# Refining a nanobody against a sulphohydrolase C-terminal domain

The starting design is a nanobody (VHH) directed at an N-sulphoglucosamine sulphohydrolase C-terminal domain-containing protein from a Verrucomicrobiota bacterium. All structures and effects on binding described here are computed predictions, not measurements.

Target sequence: MEESTRAVVTSDGWKLCLRDQDFNELYNLKGDPIEAHNLYYTGTYDAVIARGRDEIHRWQETTDDHLKI

Starting nanobody: EVQLQASGGGFVQPGGSLRLSCAASGSLSSLDHVGWFRQAPGKEREFVSAINLRRNDKSYYADSVKGRFTISRDNSKNTVYLQMNSLRAEDTATYYCAPLKNYPTPGRYDYWGQGTQVTVSS

In silico complex, binder last:
Amino acid sequence: MEESTRAVVTSDGWKLCLRDQDFNELYNLKGDPIEAHNLYYTGTYDAVIARGRDEIHRWQETTDDHLKI
Amino acid sequence: EVQLQASGGGFVQPGGSLRLSCAASGSLSSLDHVGWFRQAPGKEREFVSAINLRRNDKSYYADSVKGRFTISRDNSKNTVYLQMNSLRAEDTATYYCAPLKNYPTPGRYDYWGQGTQVTVSS
Repeated sequence: MEESTRAVVTSDGWKLCLRDQDFNELYNLKGDPIEAHNLYYTGTYDAVIARGRDEIHRWQETTDDHLKI
Repeated sequence: EVQLQASGGGFVQPGGSLRLSCAASGSLSSLDHVGWFRQAPGKEREFVSAINLRRNDKSYYADSVKGRFTISRDNSKNTVYLQMNSLRAEDTATYYCAPLKNYPTPGRYDYWGQGTQVTVSS
């Protein structure tokens, strides 16, 4: 596991990667299984991002992970 | 608040080159990341490239442009550049530059501006 990256794949097929002070990524795996199109910064998918961020932060709390993401 | 303005678009033949400019109204040093995006008619806006101004200009590229496009900055001119080489018809789009916002807050995408048109045709 990369020290500065945390990721989740949601049940509805989204992959979200969060990084400490670096570029984040969002992929729609159903329509883009090769992860060619980063959707994190395009402005359309903020609701998906928010749900995925909540999942990652919940994991951080349960595992005592203090990485700021 | 630093405003970013994209310019330098034009008409170019396949295989040609073009350099886009993203000029800042204030100091680039107040920004963490600047990104380039593009949108062709009838398509969603897509990420093209980004530069991390806080981490030694670490650069990122969409797979479709890797090896052909280079992002850079010139602090003395408060400008970020996108050098586009080996241009193809599918690179035809309106190009935008913007500061990257990591948190999903209201208005996160209100900074897109007018963009600059790049047209690649024979």

Residues are numbered sequentially along each chain, not by an antibody scheme. The nanobody surrounds the target's Phe23 with His33 from CDR1, Ala50 and Asn52 from CDR2, Tyr60 from the framework and Leu100 from CDR3. Its Lys58 forms a salt bridge with the target's Asp22, while its Phe37 and Leu100 rest against the target's Tyr41. Further along CDR3, Asn102 hydrogen-bonds to the target's Tyr40 and Tyr41, and Tyr103 and Pro104 lie against the target helix bearing Asp46, Ile49 and Arg53.

Each step changes the nanobody and is compared with the parent, the best design up to that point.

## Step 1: N102L

The CDR3 change N102L is predicted to destabilize the complex severely. Asn102 hydrogen-bonds to the target's Tyr41 through its side chain and to Tyr40 through its backbone, whereas the leucine variant has no reliable pose. Leucine is similar in size but has no polar group, so the lost side-chain bond is a likely cause. The parent stays.

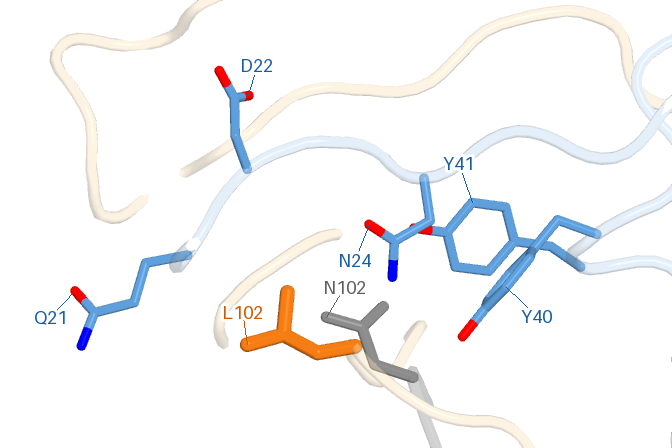
N102L near the target's Asp22, Asn24, Tyr40 and Tyr41, with the old side chain gray, the new one orange and target residues blue. Only one of the repeated predictions is pictured each time, with dashes for its possible hydrogen bonds; the text goes by what most predictions agree on, which may be fewer bonds.

## Step 2: H33F, N56G and Y103R

With H33F, N56G and Y103R together, the nanobody is predicted to bind better. Phe33 keeps the histidine's contact with the target's Phe23 and extends to Asp22. Position 56, in CDR2, makes no lasting contact before or after. Arg103 touches the target's Ile69 but puts a positive charge near Arg53, where the tyrosine rested.

The nanobody's Asn102 also gains hydrogen bonds to the target's Asp22 and Arg53, although Leu100 leaves the target's Phe23. No single change can be credited, and all three enter the new parent.

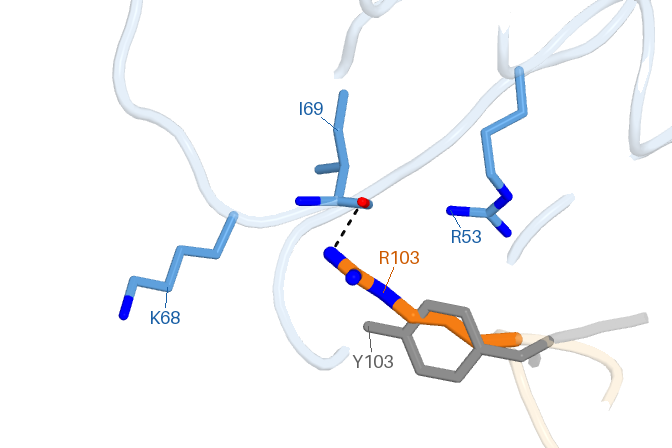
Y103R beside the target's Arg53, Lys68 and Ile69.

## Step 3: N102D

N102D is predicted to bind far worse, and the variant cannot be placed with confidence. Asn102 now hydrogen-bonds to the target's Tyr41 and to the backbone of Asp22. Aspartate keeps the shape but cannot donate a side-chain hydrogen bond, and this parent may have nothing to offset its charge beside the acidic target loop. Asparagine is retained.

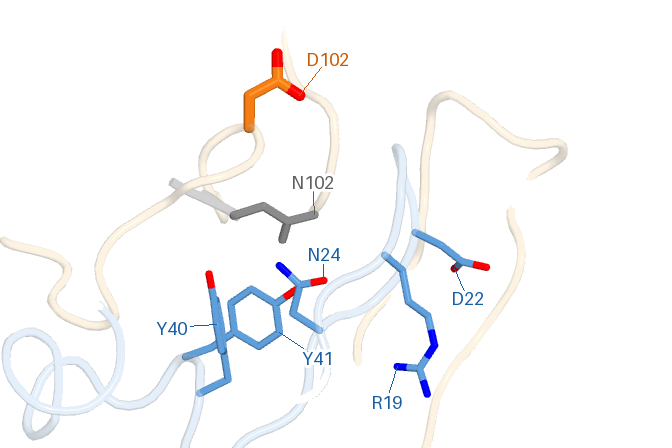
N102D laid onto the parent's pose, with the target's Asp22, Asn24, Tyr40 and Tyr41.

## Step 4: F33V

A large predicted destabilization follows F33V in CDR1. Phe33 lies against the target's Asp22 and Phe23, but with valine no dependable pose emerges. The short, branched side chain probably cannot reach far enough to cover Phe23, and the change is dropped.

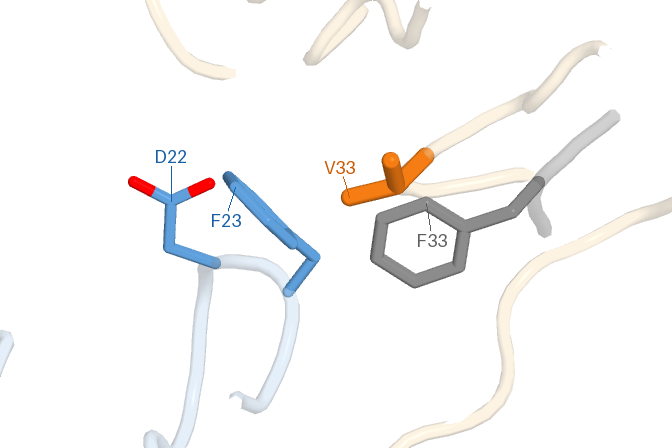
F33V next to the target's Asp22 and Phe23.

## Step 5: L100Y, R103W and P104K

The CDR3 combination L100Y, R103W and P104K is predicted to bind worse. Tyr100 keeps the leucine's contact with the target's Tyr41 and adds a hydrogen bond to its backbone. However, the pose shifts: Trp103 moves from the target's Ile69 to Gln21 and Asn24, and Lys104 leaves Asp46 for Arg53, Lys68 and Ile69.

The nanobody's Asn102 loses its bonds to the target's Asp22 and Tyr40. The new contacts apparently do not repay those given up, so the parent stands.

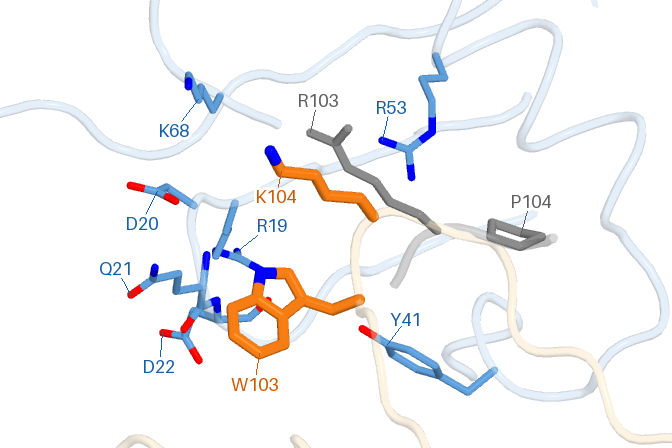
R103W and P104K, with the old binder laid onto the new pose, among target residues including Gln21, Arg53 and Lys68.

## Step 6: N52D, K101Y and N102S

Introducing N52D, K101Y and N102S is predicted to destabilize the complex. Asn52 hydrogen-bonds to the backbone of the target's Gln21, whereas Asp52 loses that bond and brings a like charge near Asp22. Position 101 only grazes the target's Tyr40 and Tyr41 in either form. Ser102 still makes backbone bonds but lacks the side-chain bonds to the target's Asp22 and Tyr41. Either N52D or N102S could account for the loss, and the set is discarded.

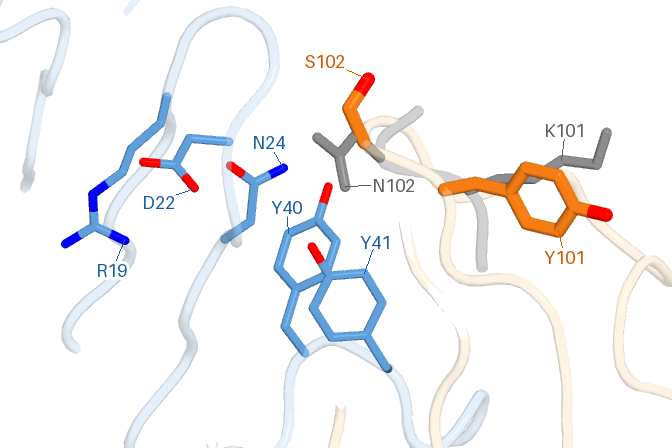
N102S and K101Y near the target's Asp22, Asn24, Tyr40 and Tyr41.

## Step 7: R103Y

The reversion R103Y leaves predicted binding about the same. Tyrosine rests against the target's Arg53 again, removing the like-charge pairing but giving up the contact with Ile69. This suggests that the gain in step 2 came mainly from H33F, N56G or both. The parent keeps Arg103.

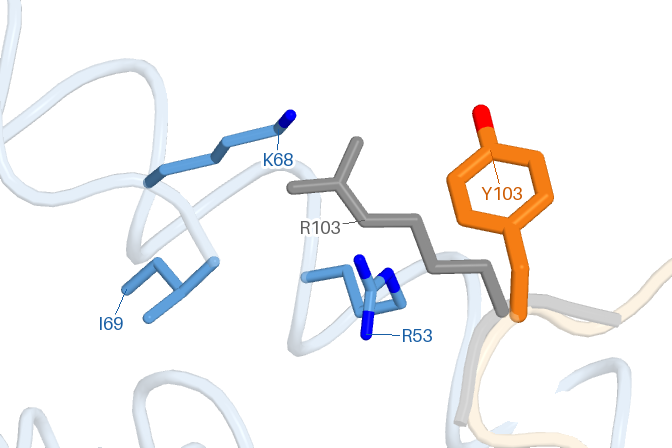
R103Y with the target's Arg53, Lys68 and Ile69.

## Step 8: A50T

The nanobody is predicted to bind worse with A50T in CDR2. Both side chains touch the target's Phe23, and Asn102 even gains a backbone bond to the target's Asn24, so the contacts do not explain the result. The larger threonine may crowd the Phe23 ring. Alanine stays.

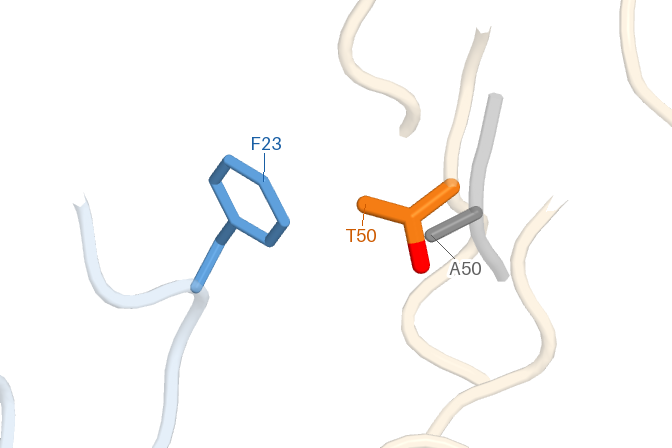
A50T against the target's Phe23.

## Step 9: P104S

P104S is predicted to destabilize the complex. Pro104 sits against Asp46 of the target helix, while serine makes no persistent contact. Although Arg103 no longer lies close to the target's Arg53, that relief does not compensate. Proline probably supplies both a contact surface and stiffness in CDR3, and it is kept.

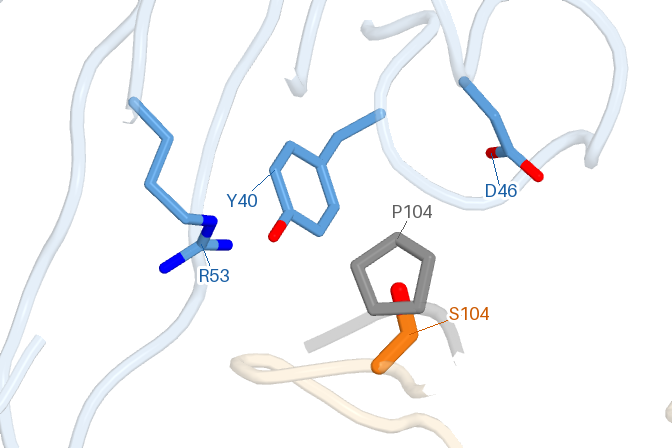
P104S near the target's Tyr40, Asp46 and Arg53.

## Step 10: L100P

Predicted binding is essentially unchanged by L100P. Proline touches the target's Tyr41 as leucine does. The nanobody's Tyr109 gains contact with the target's Gly43, while Asn102 loses its backbone bond to Arg53. Either nonpolar side chain seems adequate here, and the parent retains leucine.

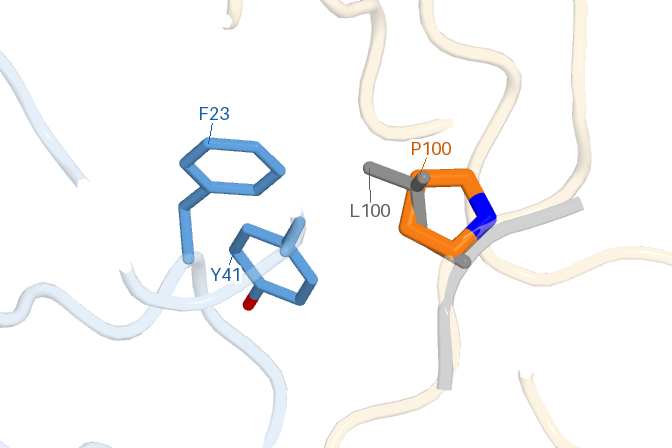
L100P beside the target's Phe23 and Tyr41.

## Step 11: L100A, N102Q and R103L

Together, L100A, N102Q and R103L are predicted to bind much worse, with no trustworthy pose. Alanine offers the target's Tyr41 less surface than leucine, and Leu103 replaces the arginine that reached the target's Ile69. Glutamine extends the amide at 102 by one carbon, which may misalign its hydrogen bonds. These effects cannot be separated, and none of the changes is carried forward.

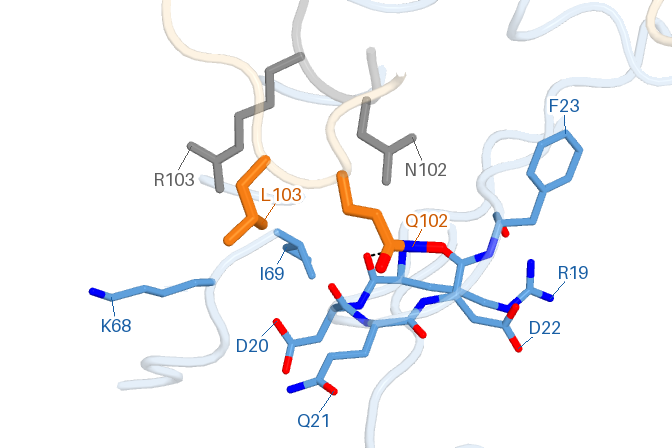
N102Q and R103L among target residues including Asp22, Phe23, Lys68 and Ile69.

## Step 12: F33L, A50N and R55W

Combining F33L, A50N and R55W is predicted to destabilize the complex greatly, leaving its arrangement uncertain. In the parent, Phe33 and Ala50 flank the target's Phe23. Arg55, in CDR2, hydrogen-bonds to the backbone of the target's Asp20 and Gln21 and forms a salt bridge with Asp22. Tryptophan cannot supply that charge, and asparagine may crowd Phe23, but the individual costs are unknown. The parent is unchanged.

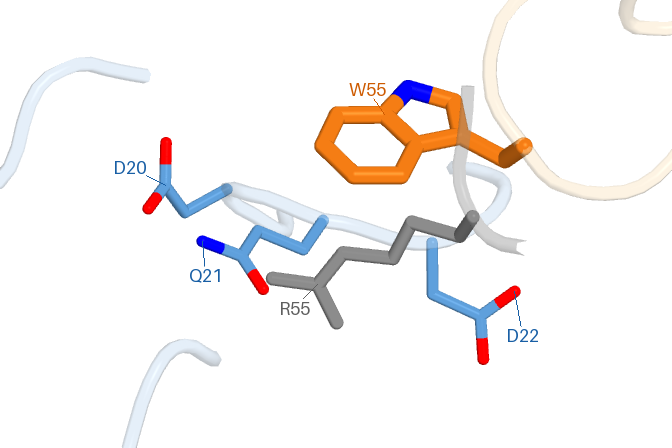
R55W by the target's Asp20, Gln21 and Asp22.

## Step 13: D110S

D110S makes no appreciable difference to predicted binding. Neither side chain at this CDR3 position holds a steady contact with the target, which fits the neutral result. Aspartate remains.

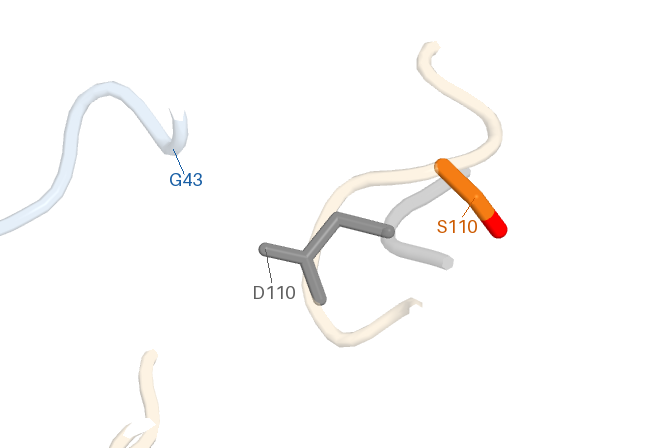
D110S with the target's Gly43.

## Step 14: F33K

F33K is predicted to stabilize the complex. Lysine keeps the contact with the target's Phe23, presumably through its long hydrocarbon stem, but loses the one with Asp22. The nanobody's Phe47 moves from the target's Phe23 to Asn38 and Tyr41, and Asn52 gains contact with Phe23. Meanwhile, Arg55 and Tyr60 lose their polar links to the target's Asp22.

A positive charge may suit this acidic loop, though Lys33 forms no salt bridge and the contacts give no clear explanation. This variant becomes the parent.

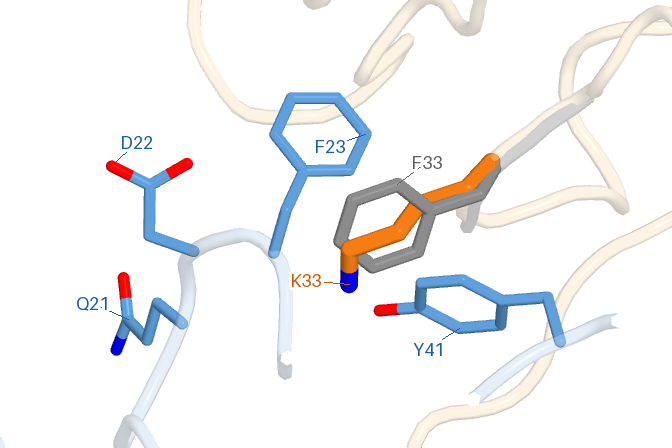
F33K near the target's Gln21, Asp22, Phe23 and Tyr41.

## Step 15: N102F

With N102F, the nanobody is predicted to bind far worse and has no well-defined pose. The side chain of Asn102 hydrogen-bonds to the target's Asp22, Asn24 and Tyr41 in this parent. A bulky nonpolar ring can make none of these bonds and probably fits the site poorly. The change is rejected.

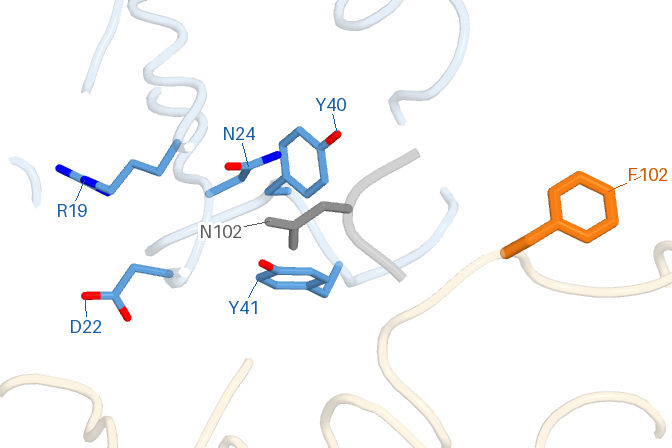
N102F laid onto the parent's pose, with the target's Asp22, Asn24, Tyr40 and Tyr41.

## Step 16: N102D

In the current parent, N102D is predicted to bind better. Aspartate keeps the side-chain bonds to the target's Asn24 and Tyr41 and the backbone bonds to Tyr40 and Arg53. It gives up the bond to the backbone of the target's Asp22, which Lys33 now supplies. The nanobody's Arg45 also gains a bond to the target's Thr42 backbone, and Leu100 regains contact with Phe23.

The same change was strongly unfavorable in step 3, and the two parents differ only at position 33. Lysine plausibly replaces the missing hydrogen-bond donor and offsets the new negative charge. Asp102 is carried forward.

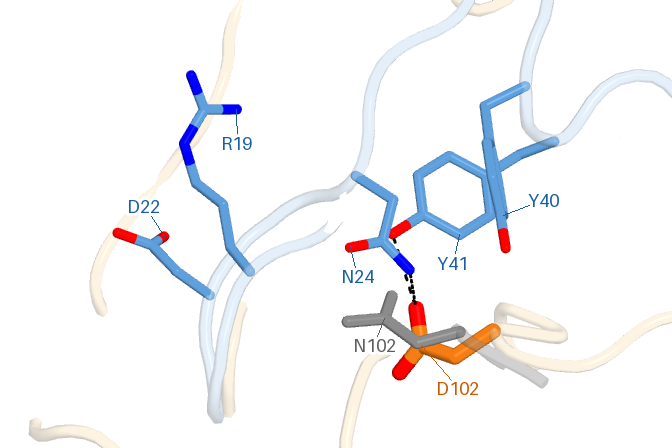
N102D among the target's Arg19, Asp22, Asn24, Tyr40 and Tyr41.

## Step 17: K33H, D102R and T105S

The set K33H, D102R and T105S is predicted to destabilize the complex sharply. His33 touches the target's Phe23 but loses the lysine's bond to Asp22. Arg102 trades bonds to the target's Asn24 and Tyr41 for the backbone of Arg19, Asp20 and Asp22. Position 105 merely brushes the target's Asp46 either way.

The nanobody's Pro104 loses contact with the target's Tyr40, and Pro106 with Asp46 and Ala47. Disrupting the pairing of positions 33 and 102 is a plausible cause, though not an isolated one. The parent is retained.

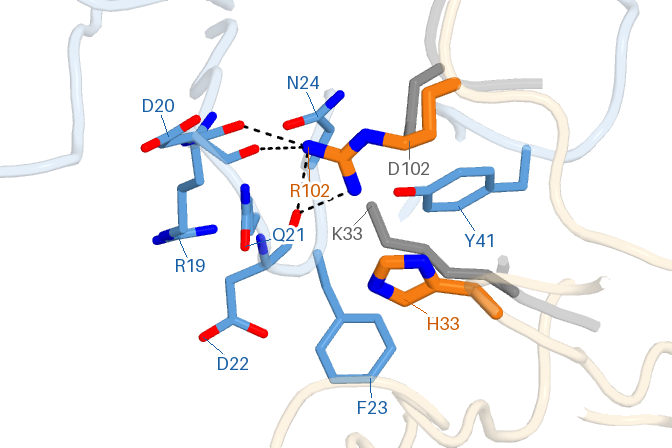
D102R and K33H with target residues including Arg19, Asp20, Asp22, Phe23, Asn24 and Tyr41.

## Step 18: Y109R

Y109R is predicted to bind about as well as the parent. Neither residue at this CDR3 position has a lasting target contact. Lys33 loses its packing against the target's Asp22 and Asn52 its bond to Gln21, with little apparent cost. Tyrosine stays.

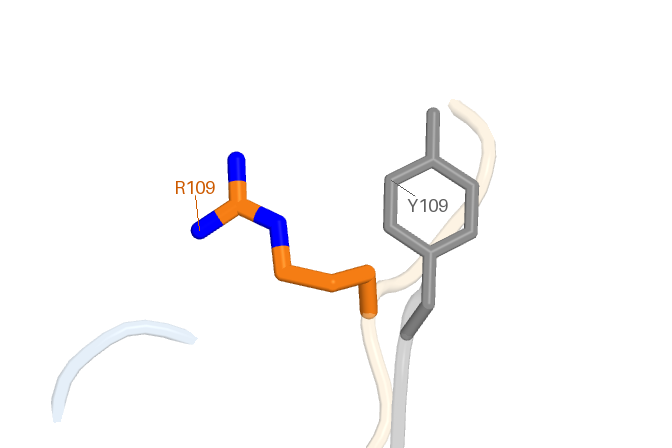
Y109R, with no target residue close enough to be drawn.

## What the target asks of a binder

The best design comes from step 16 and carries H33K, N56G, N102D and Y103R. It is predicted to bind far better than the starting nanobody, with moderate confidence in the modelled interface.

Final nanobody: EVQLQASGGGFVQPGGSLRLSCAASGSLSSLDKVGWFRQAPGKEREFVSAINLRRGDKSYYADSVKGRFTISRDNSKNTVYLQMNSLRAEDTATYYCAPLKDRPTPGRYDYWGQGTQVTVSS

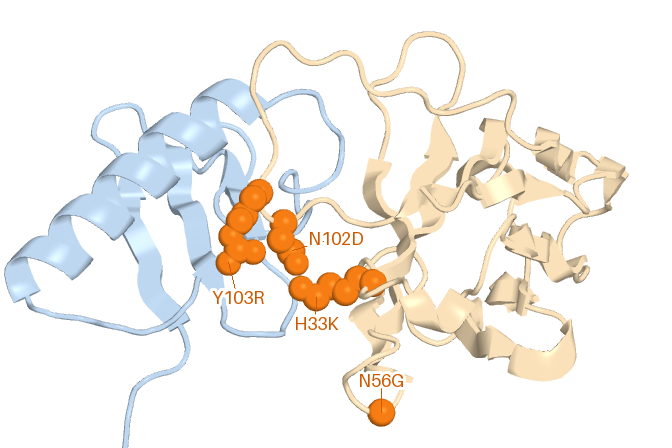
The whole final complex, with the target pale blue, the nanobody pale orange and side chains that differ from the start as orange spheres.

The predictions favor close packing around the target's Phe23 and Tyr41. On the nanobody, this means a side chain with reach at 33, best lysine among those tried, a small alanine at 50, and leucine or proline at 100. Framework Phe37 and Phe47 lie against the target's Tyr41, and Pro104 and Pro106 meet the helix around its Asp46.

They also favor a compact polar side chain at nanobody position 102, able to hydrogen-bond to the target's Asn24 and Tyr41. Asparagine serves with either Phe33 or Lys33, while aspartate is favored only with Lys33. The target's Gln21 and Asp22 are met by donors and positive charges from Lys33, Asn52, Arg55 and Lys58, although CDR2 residues 52, 55 and 58 were never varied alone. Positions 103, 109 and 110 show some tolerance.

The predictions argue against nonpolar side chains at 102, valine at 33, threonine at 50 and serine in place of Pro104. Above all, they favor choosing positions 33 and 102 together, since the residue at one can reverse the effect of a change at the other.